# Nanobody design against a bacterial cysteine methyltransferase

The target is a bacterial cysteine methyltransferase, with this sequence: MIARELILETVMRIPEGRVATYGQVARAAGLPGRARLVGKSLRGLGAESIVPWQRVLGAGGRISIPDAQTARLQRDLLQDEGVRFSGKRVLLAGQLWDEGLDD

The starting nanobody, numbered sequentially rather than by an antibody scheme: EVQLVESGGGLVQPGGSLRLSCTASGMSFDDNMMGWYRQAPGNQRELAATIFTSGFPFYADSVKGRFTISRDKNTVYLQMNSLKPEDTAVYYCHLSEFGDGSPAGNYWGQGTQVTVSS

The predicted pose of the binder on its target:
């Protein structure tokens, strides 16, 4: 309950056109090591959510969502924000949020 | 069915204050965020402030330090101080519900006019 709200508040702080990994969000939320909980907390948010769940990615810029429709939505939302891809992965260089970075 | 009951608003001089309130009922989940979006004529609707069930607030940069959002269970209050003409807008109460594994619900109030003018 409180952990989910910390995660959602943290994701709200990711600026448009920037991205973060699940582990990065966990660290920024004060929950280091809880990347799976970040993923769980963002599940079920849709295109109309004010929480920008689309800005959160797997390691290496991977769209890790197993549902194909939701994965496509994430890509579309990020492209609408001007986020650049190389193949199926987001280019993290130059687009990574500057909080919660690993050591 | 989720219902949002809004109150407050009105006309005030620059530098003045107003307080908005919004009460929600009919939610299916305990976890949510409630707050206000605002829309000035000719502009897109934008977040002003929102607050989680836990009491964690979030503010747009344009209102930080001037607006304070607070919550008593399912009633939220927006205290708007040091109002400026650019704060003139229709303020819409907004509720976003969160469930374990369930889609988020999004609900809007009818809107309350806030006008800041000499």
């Amino acid at each position: 309950m409180i952990a989910r709200e910390l995660i959602l508040e943290t994701v709200m702080r990711i600026p448009e056109g920037r991205v973060a990994t699940y582990g990065q969000v966990a660290r920024a939320a004060g929950l280091p090591g809880r990347a799976r909980l970040v993923g769980k907390s963002l599940r079920g948010l849709g295109a109309e959510s004010i929480v920008p769940w689309q800005r959160v990615l797997g390691a290496g810029g991977r769209i890790s969502i197993p549902d194909a429709q939701t994965a496509r939505l994430q890509r579309d939302l990020l492209q609408d924000e001007g986020v650049r891809f190389s193949g199926k992965r987001v280019l993290l260089a130059g687009q990574l949020w500057d909080e919660g970075l690993d050591d | 069915e989720v219902q949002l009951v809004e109150s407050g608003g009105g006309l005030v001089q620059p530098g003045g204050s107003l307080r908005l309130s919004c009460t929600a009922s009919g939610m299916s989940f305990d976890d949510n965020m409630m707050g206000w979006y605002r829309q000035a004529p000719g502009n897109q609707r934008e977040l002003a402030a929102t607050i989680f069930t836990s009491g964690f607030p979030f503010y747009a940069d344009s209102v930080k330090g001037r607006f304070t959002i607070s919550r008593d269970k399912n009633t939220v209050y927006l205290q708007m101080n040091s109002l400026k003409p650019e704060d003139t807008a229709v303020y819409y109460c907004h509720l976003s519900e969160f469930g374990d594994g369930s889609p988020a619900g999004n609900y809007w109030g009818q809107g309350t006019q806030v006008t800041v003018s000499s």

All structures and effects here are computed predictions, and none has been confirmed by experiment.

## The three binder loops

Q: Suppose Phe52Lys is introduced into the binder's CDR2. What happens to binding?

A: It is predicted to weaken. A flexible, charged side chain replaces an aromatic ring, but neither version settles into a reliable pose, so contacts cannot explain the loss. The starting design remains the template, the best design so far, on which each round builds.

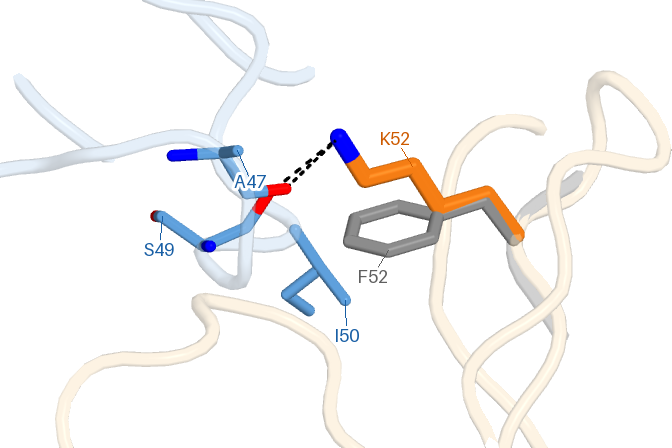
Phe52Lys near target Ala47, Ser49 and Ile50, with the old binder laid onto the new pose (old side chain gray, new orange, target blue). These views use one predicted model apiece and draw its polar contacts as dashes; only those that persist from model to model count as bonds in the text.

Q: Is Asn32Glu, in CDR1, a gain-of-affinity mutation?

A: No, predicted affinity falls. The mutation adds negative charge, but the binder's placement stays uncertain and the cause is unclear. The template keeps Asn32.

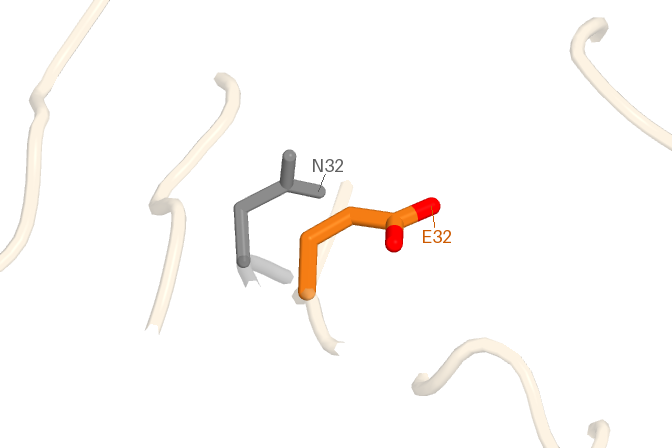
Asn32Glu, with no target residue close enough to draw.

Q: Do Thr53Ile in CDR2 and Phe98Gly in CDR3 together leave affinity intact?

A: No, modelled affinity drops. A hydroxyl and a ring disappear at once, and without a dependable pose neither can be singled out. Both mutations are discarded.

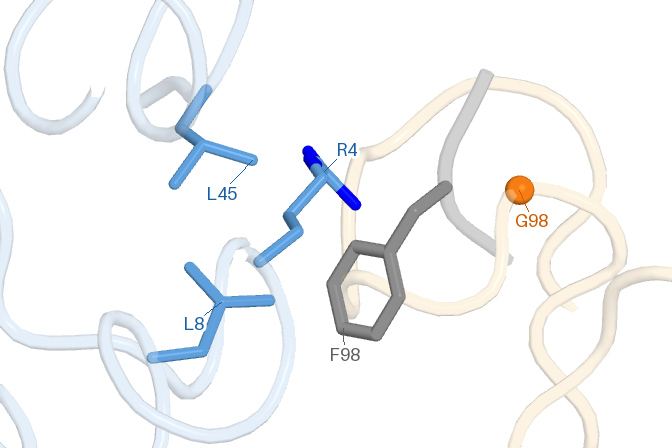
Phe98Gly with target Arg4, Leu8 and Leu45.

Q: Is Phe52Trp enhancing, neutral or detrimental?

A: Detrimental, by prediction. A larger ring leaves the docking as unresolved as lysine did, so there are no trustworthy contacts to compare. Phe52 stays.

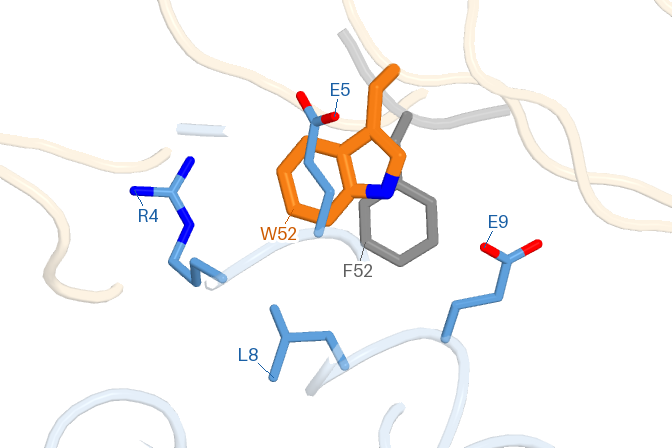
Phe52Trp with target Arg4, Glu5, Leu8 and Glu9.

Q: What happens if CDR3 receives Ser102Val?

A: Binding is expected to weaken. A small polar residue becomes branched and nonpolar, but the pose is again too uncertain to say why that matters. The template is unchanged.

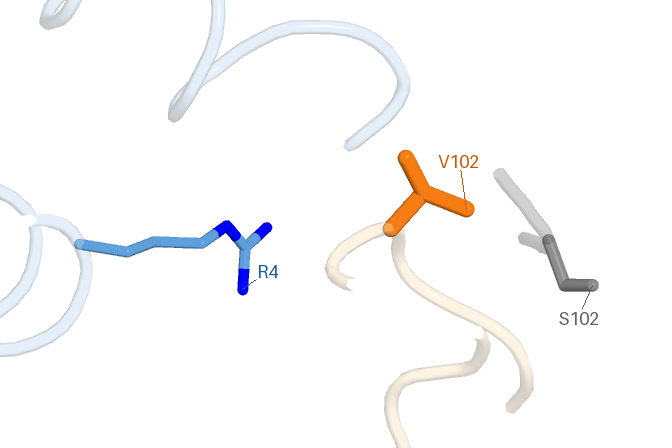
Ser102Val near target Arg4, with the old binder laid onto the new pose.

Q: Does Asp31Ile, in CDR1, gain affinity?

A: Yes, predicted affinity improves. A credible pose now emerges, with Ile31 resting against target Met1 and Glu5. Aspartate may have been repelled by that glutamate, whereas isoleucine is uncharged and offers nonpolar surface. Ile31 enters the template.

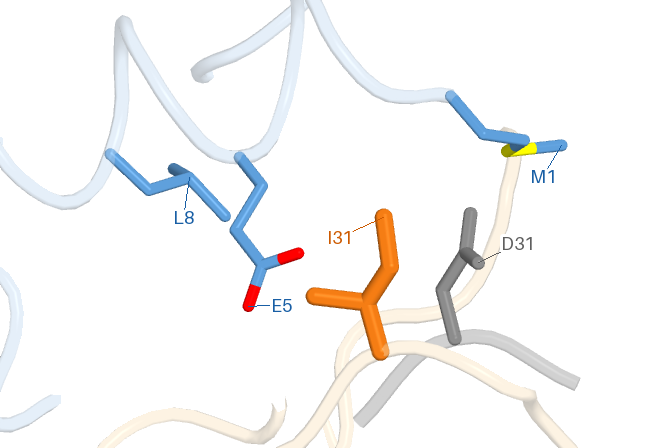
Asp31Ile with target Met1, Glu5 and Leu8.

## Along the target's first helix

Q: Does Ser54Ile, in CDR2, leave affinity intact?

A: No, computed affinity drops. Ser54 lies against target Glu5, bonds to it through the backbone, and also hydrogen-bonds to target Glu9. Isoleucine preserves the Glu5 contacts but has no hydroxyl to offer Glu9, which probably explains the loss. Ser54 is retained.

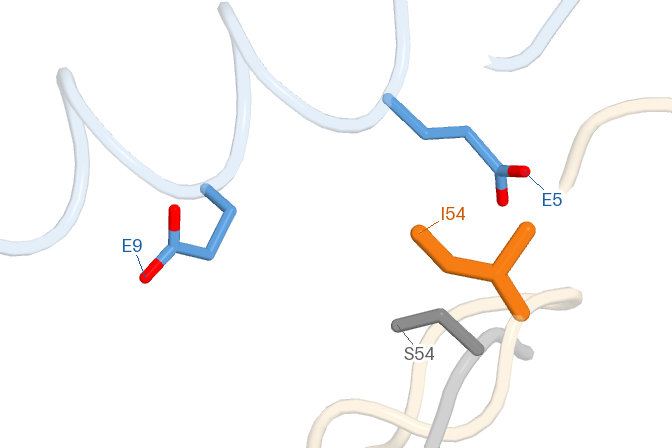
Ser54Ile with target Glu5 and Glu9.

Q: How should Gly99Leu, in CDR3, be classified?

A: As strongly detrimental in the prediction. The backbone of Gly99 hydrogen-bonds to target Arg4, and with leucine the binder no longer docks convincingly. The loop may need glycine's small size or its freedom to adopt unusual backbone angles. Gly99 stays.

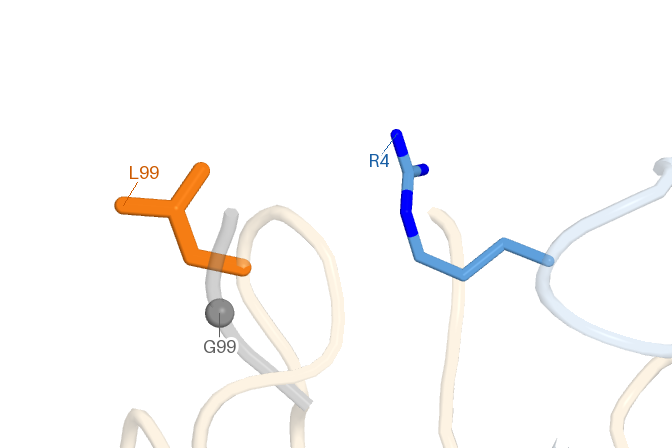
Gly99Leu with target Arg4.

Q: Suppose Gly99Trp is introduced instead. What follows?

A: Predicted binding weakens sharply. Tryptophan could in principle stack against an arginine, yet the pose that supports the backbone bond to target Arg4 becomes unreliable. Both replacements suggest that this spot cannot take bulk, and the template keeps glycine.

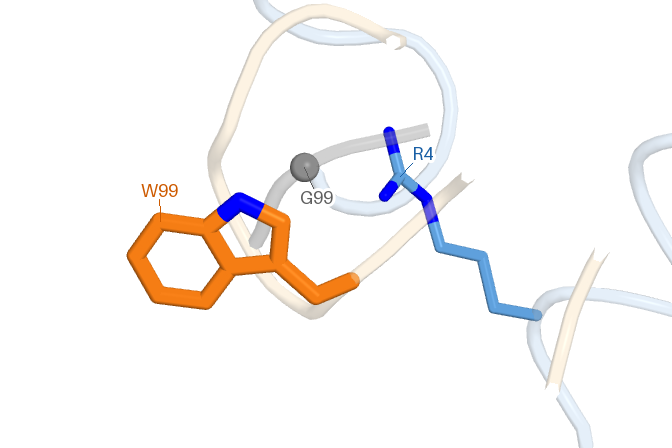
Gly99Trp with target Arg4.

Q: Is Phe52Tyr a gain-of-affinity mutation?

A: No, it greatly reduces modelled affinity. Phe52 nestles against target Glu5, Leu8, Glu9 and Met12, while the tyrosine variant has no dependable pose. Together with the lysine and tryptophan results, this suggests a snug site that resists extra length or polarity. Phe52 remains.

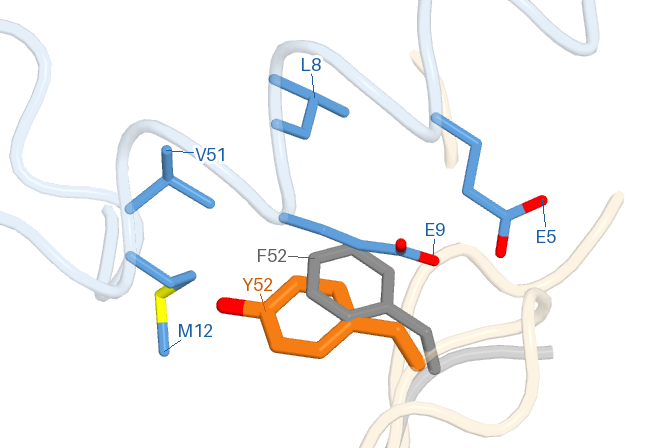
Phe52Tyr with target Glu5, Leu8, Glu9, Met12 and Val51, the variant laid onto the earlier design's pose.

Q: Does Phe56Thr, in CDR2, leave affinity where it is?

A: No, predicted affinity rises substantially. Phenylalanine only leans on target Glu9, whereas threonine keeps that contact and adds a hydrogen bond. A hydroxyl suits a carboxylate, and this apparently outweighs a lost contact between binder Ala104 and target Leu45. Thr56 joins the template.

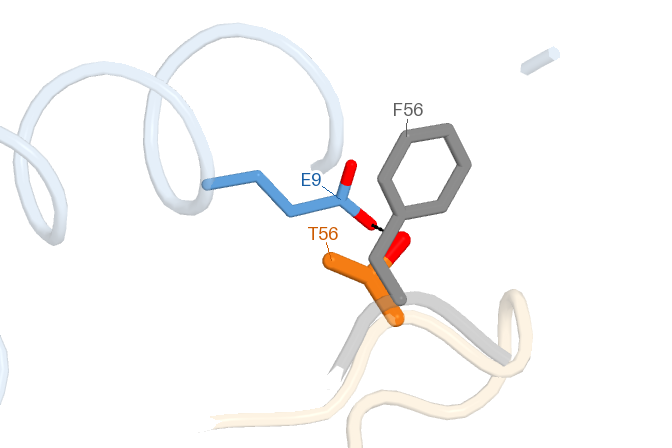
Phe56Thr with target Glu9.

## Around the target loop from Gly44 to Val51

Q: Is Ser96Glu, in CDR3, enhancing, neutral or detrimental?

A: Enhancing, as modelled. Serine makes no lasting contact. The longer glutamate reaches target Ser49, touching and hydrogen-bonding to it, and also bonds to the backbone of target Ile50. Its reach and its ability to accept hydrogen bonds likely account for the gain. Glu96 is carried forward.

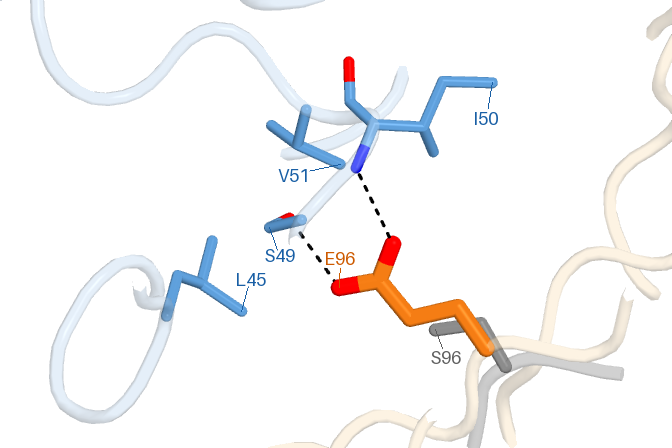
Ser96Glu with target Leu45, Ser49, Ile50 and Val51.

Q: What happens when Gly105Ile is introduced into CDR3?

A: Predicted binding hardly changes. Neither residue holds a consistent contact with the target, so the added nonpolar surface seems to go unused. The template keeps Gly105.

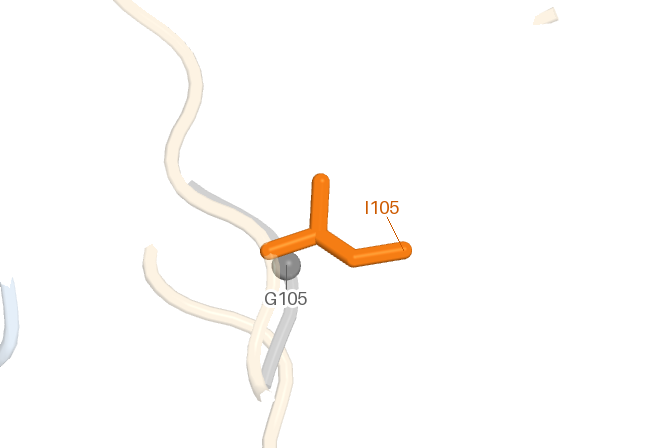
Gly105Ile, with no target residue close enough to draw.

Q: Do Met33Leu in CDR1 and Asn106Gln in CDR3 together gain affinity?

A: Yes, computed affinity improves. Leu33 keeps methionine's contact with target Ile50 but gives up target Met12. Gln106, one carbon longer, rests on target Glu48, which asparagine only grazed. Binder His94 also comes against target Ile50. A closer fit around this loop is plausible, though the credit cannot be divided. Both mutations enter the template.

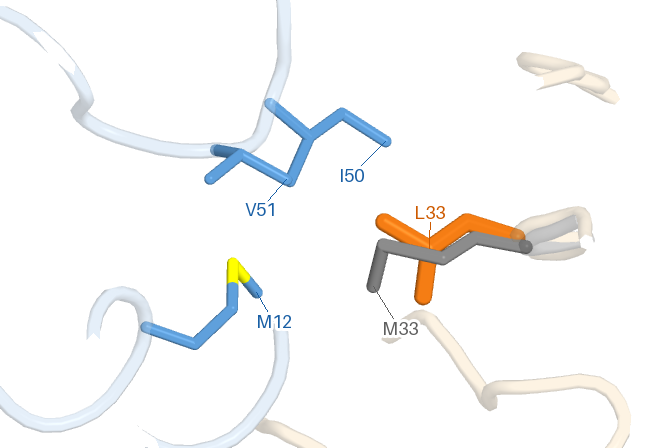
Met33Leu with target Met12, Ile50 and Val51.

## Where helix and loop contacts meet

Q: Do Ser54Asn in CDR2 and Phe98Ile in CDR3 leave affinity intact?

A: No, predicted affinity drops steeply. Ser54 engages target Glu5 and Glu9, while Phe98 covers target Leu8, Leu45 and Val51 and bonds through its backbone to target Arg4. In the variant, Asn54 merely brushes target Gly30, the Ile98 backbone bonds to target Arg34, and binder Phe58 leaves target Arg13. The binder appears to have shifted to another surface. Either mutation could be responsible, and neither is kept.

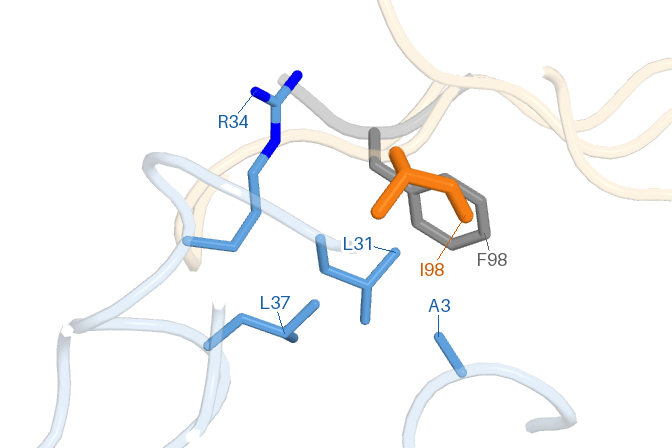
Phe98Ile with target Ala3, Leu31, Arg34 and Leu37, the old binder laid onto the new pose.

Q: How should Phe58Ile, in CDR2, be classified?

A: As detrimental to expected affinity. The ring spans target Glu9, Met12 and Arg13, while isoleucine reaches only Met12. Binder Ser54 also stops resting on target Glu5. A broad, flat side chain seems to cover this stretch of helix better, so Phe58 stays.

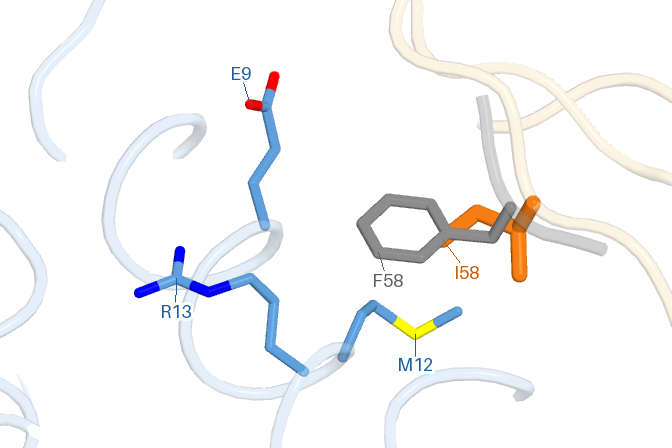
Phe58Ile with target Glu9, Met12 and Arg13.

Q: Suppose CDR2 receives Thr50Tyr. What happens to binding?

A: It is predicted to weaken. Both residues touch target Ile50, and binder Leu33 gains contact with target Met12. However, binder Tyr37, Ser54 and Phe58 lose their packing against target Ile50, Glu5 and Arg13, respectively. The larger ring probably pushes its neighbours out of place. Thr50 is retained.

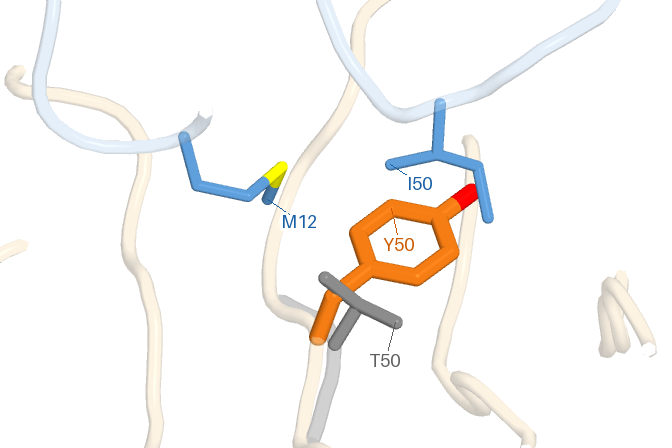
Thr50Tyr with target Met12 and Ile50.

Q: Is Phe52Tyr in CDR2, paired with Pro103Ser in CDR3, a gain of affinity?

A: No, modelled affinity falls a long way. Tyr52 keeps contact with target Leu8, Glu9 and Met12 and hydrogen-bonds to the Leu8 backbone, but loses Glu5. Ser103 forms a backbone-to-backbone bond with target Gly44, which proline only skimmed. Meanwhile, binder Thr53 loses its backbone bond to target Glu5, Ser54 its packing there, and Phe58 its contact with target Arg13.

The new bonds apparently cannot repay this disruption. Tyrosine is the likelier cause, given its earlier result alone, but serine's share is unknown. Both mutations are discarded.

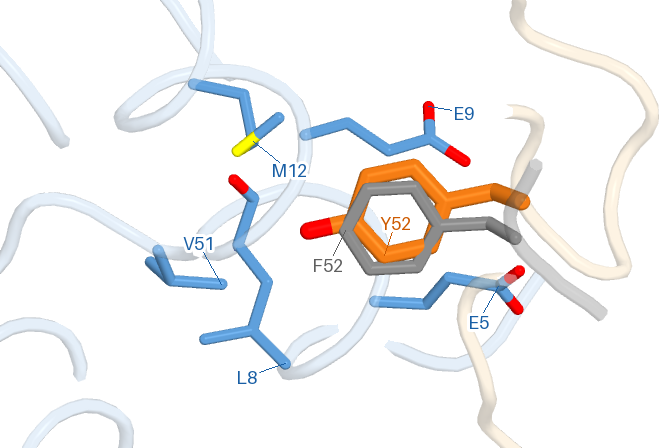
Phe52Tyr with target Glu5, Leu8, Glu9, Met12 and Val51.

## The whole interface

The best design carries Asp31Ile, Met33Leu, Phe56Thr, Ser96Glu and Asn106Gln. It has a confidently modelled interface and is predicted to bind far better than the start.

Its sequence is: EVQLVESGGGLVQPGGSLRLSCTASGMSFDINLMGWYRQAPGNQRELAATIFTSGTPFYADSVKGRFTISRDKNTVYLQMNSLKPEDTAVYYCHLEEFGDGSPAGQYWGQGTQVTVSS

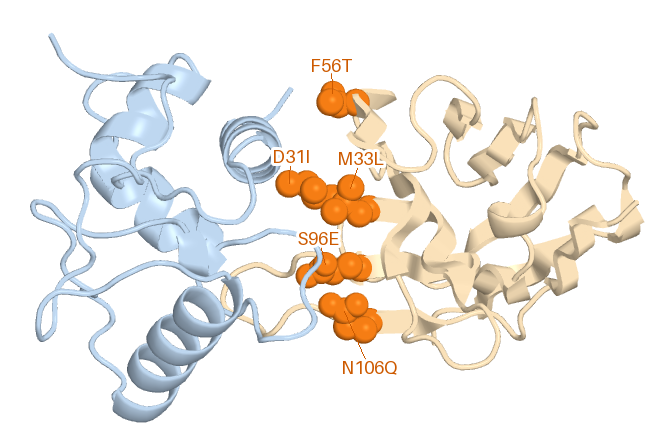
The final complex, with the target pale blue, the binder pale orange and side chains that differ from the start as orange spheres.

Along the target's helix, the predictions favor a mix of rings and small hydroxyls. Binder Phe52 and Phe58 cover the surface around target Met12, and Phe98 bridges target Leu8 to Leu45 and Val51. Binder Ser54 and Thr56 hydrogen-bond to target Glu9, while nonpolar Ile31 lies against target Arg4 and Glu5. The binder's backbone matters too, bonding to target Glu5 from Thr53 and Ser54, and to target Arg4 from Phe98 and Gly99.

At the target's loop, the predictions favor surrounding Ile50 with binder Leu33, Tyr37, Leu47, Thr50 and His94. Longer polar side chains suit the edge, where binder Glu96 reaches target Ser49 and the Ile50 backbone, and binder Gln106 meets target Glu48.

They disfavor an acid at binder position 31, bulk at 50 or 99, lysine or a larger ring at 52, and loss of the hydroxyl at 54 or the ring at 58. A new hydrogen bond is expected to help most when the surrounding contacts survive it.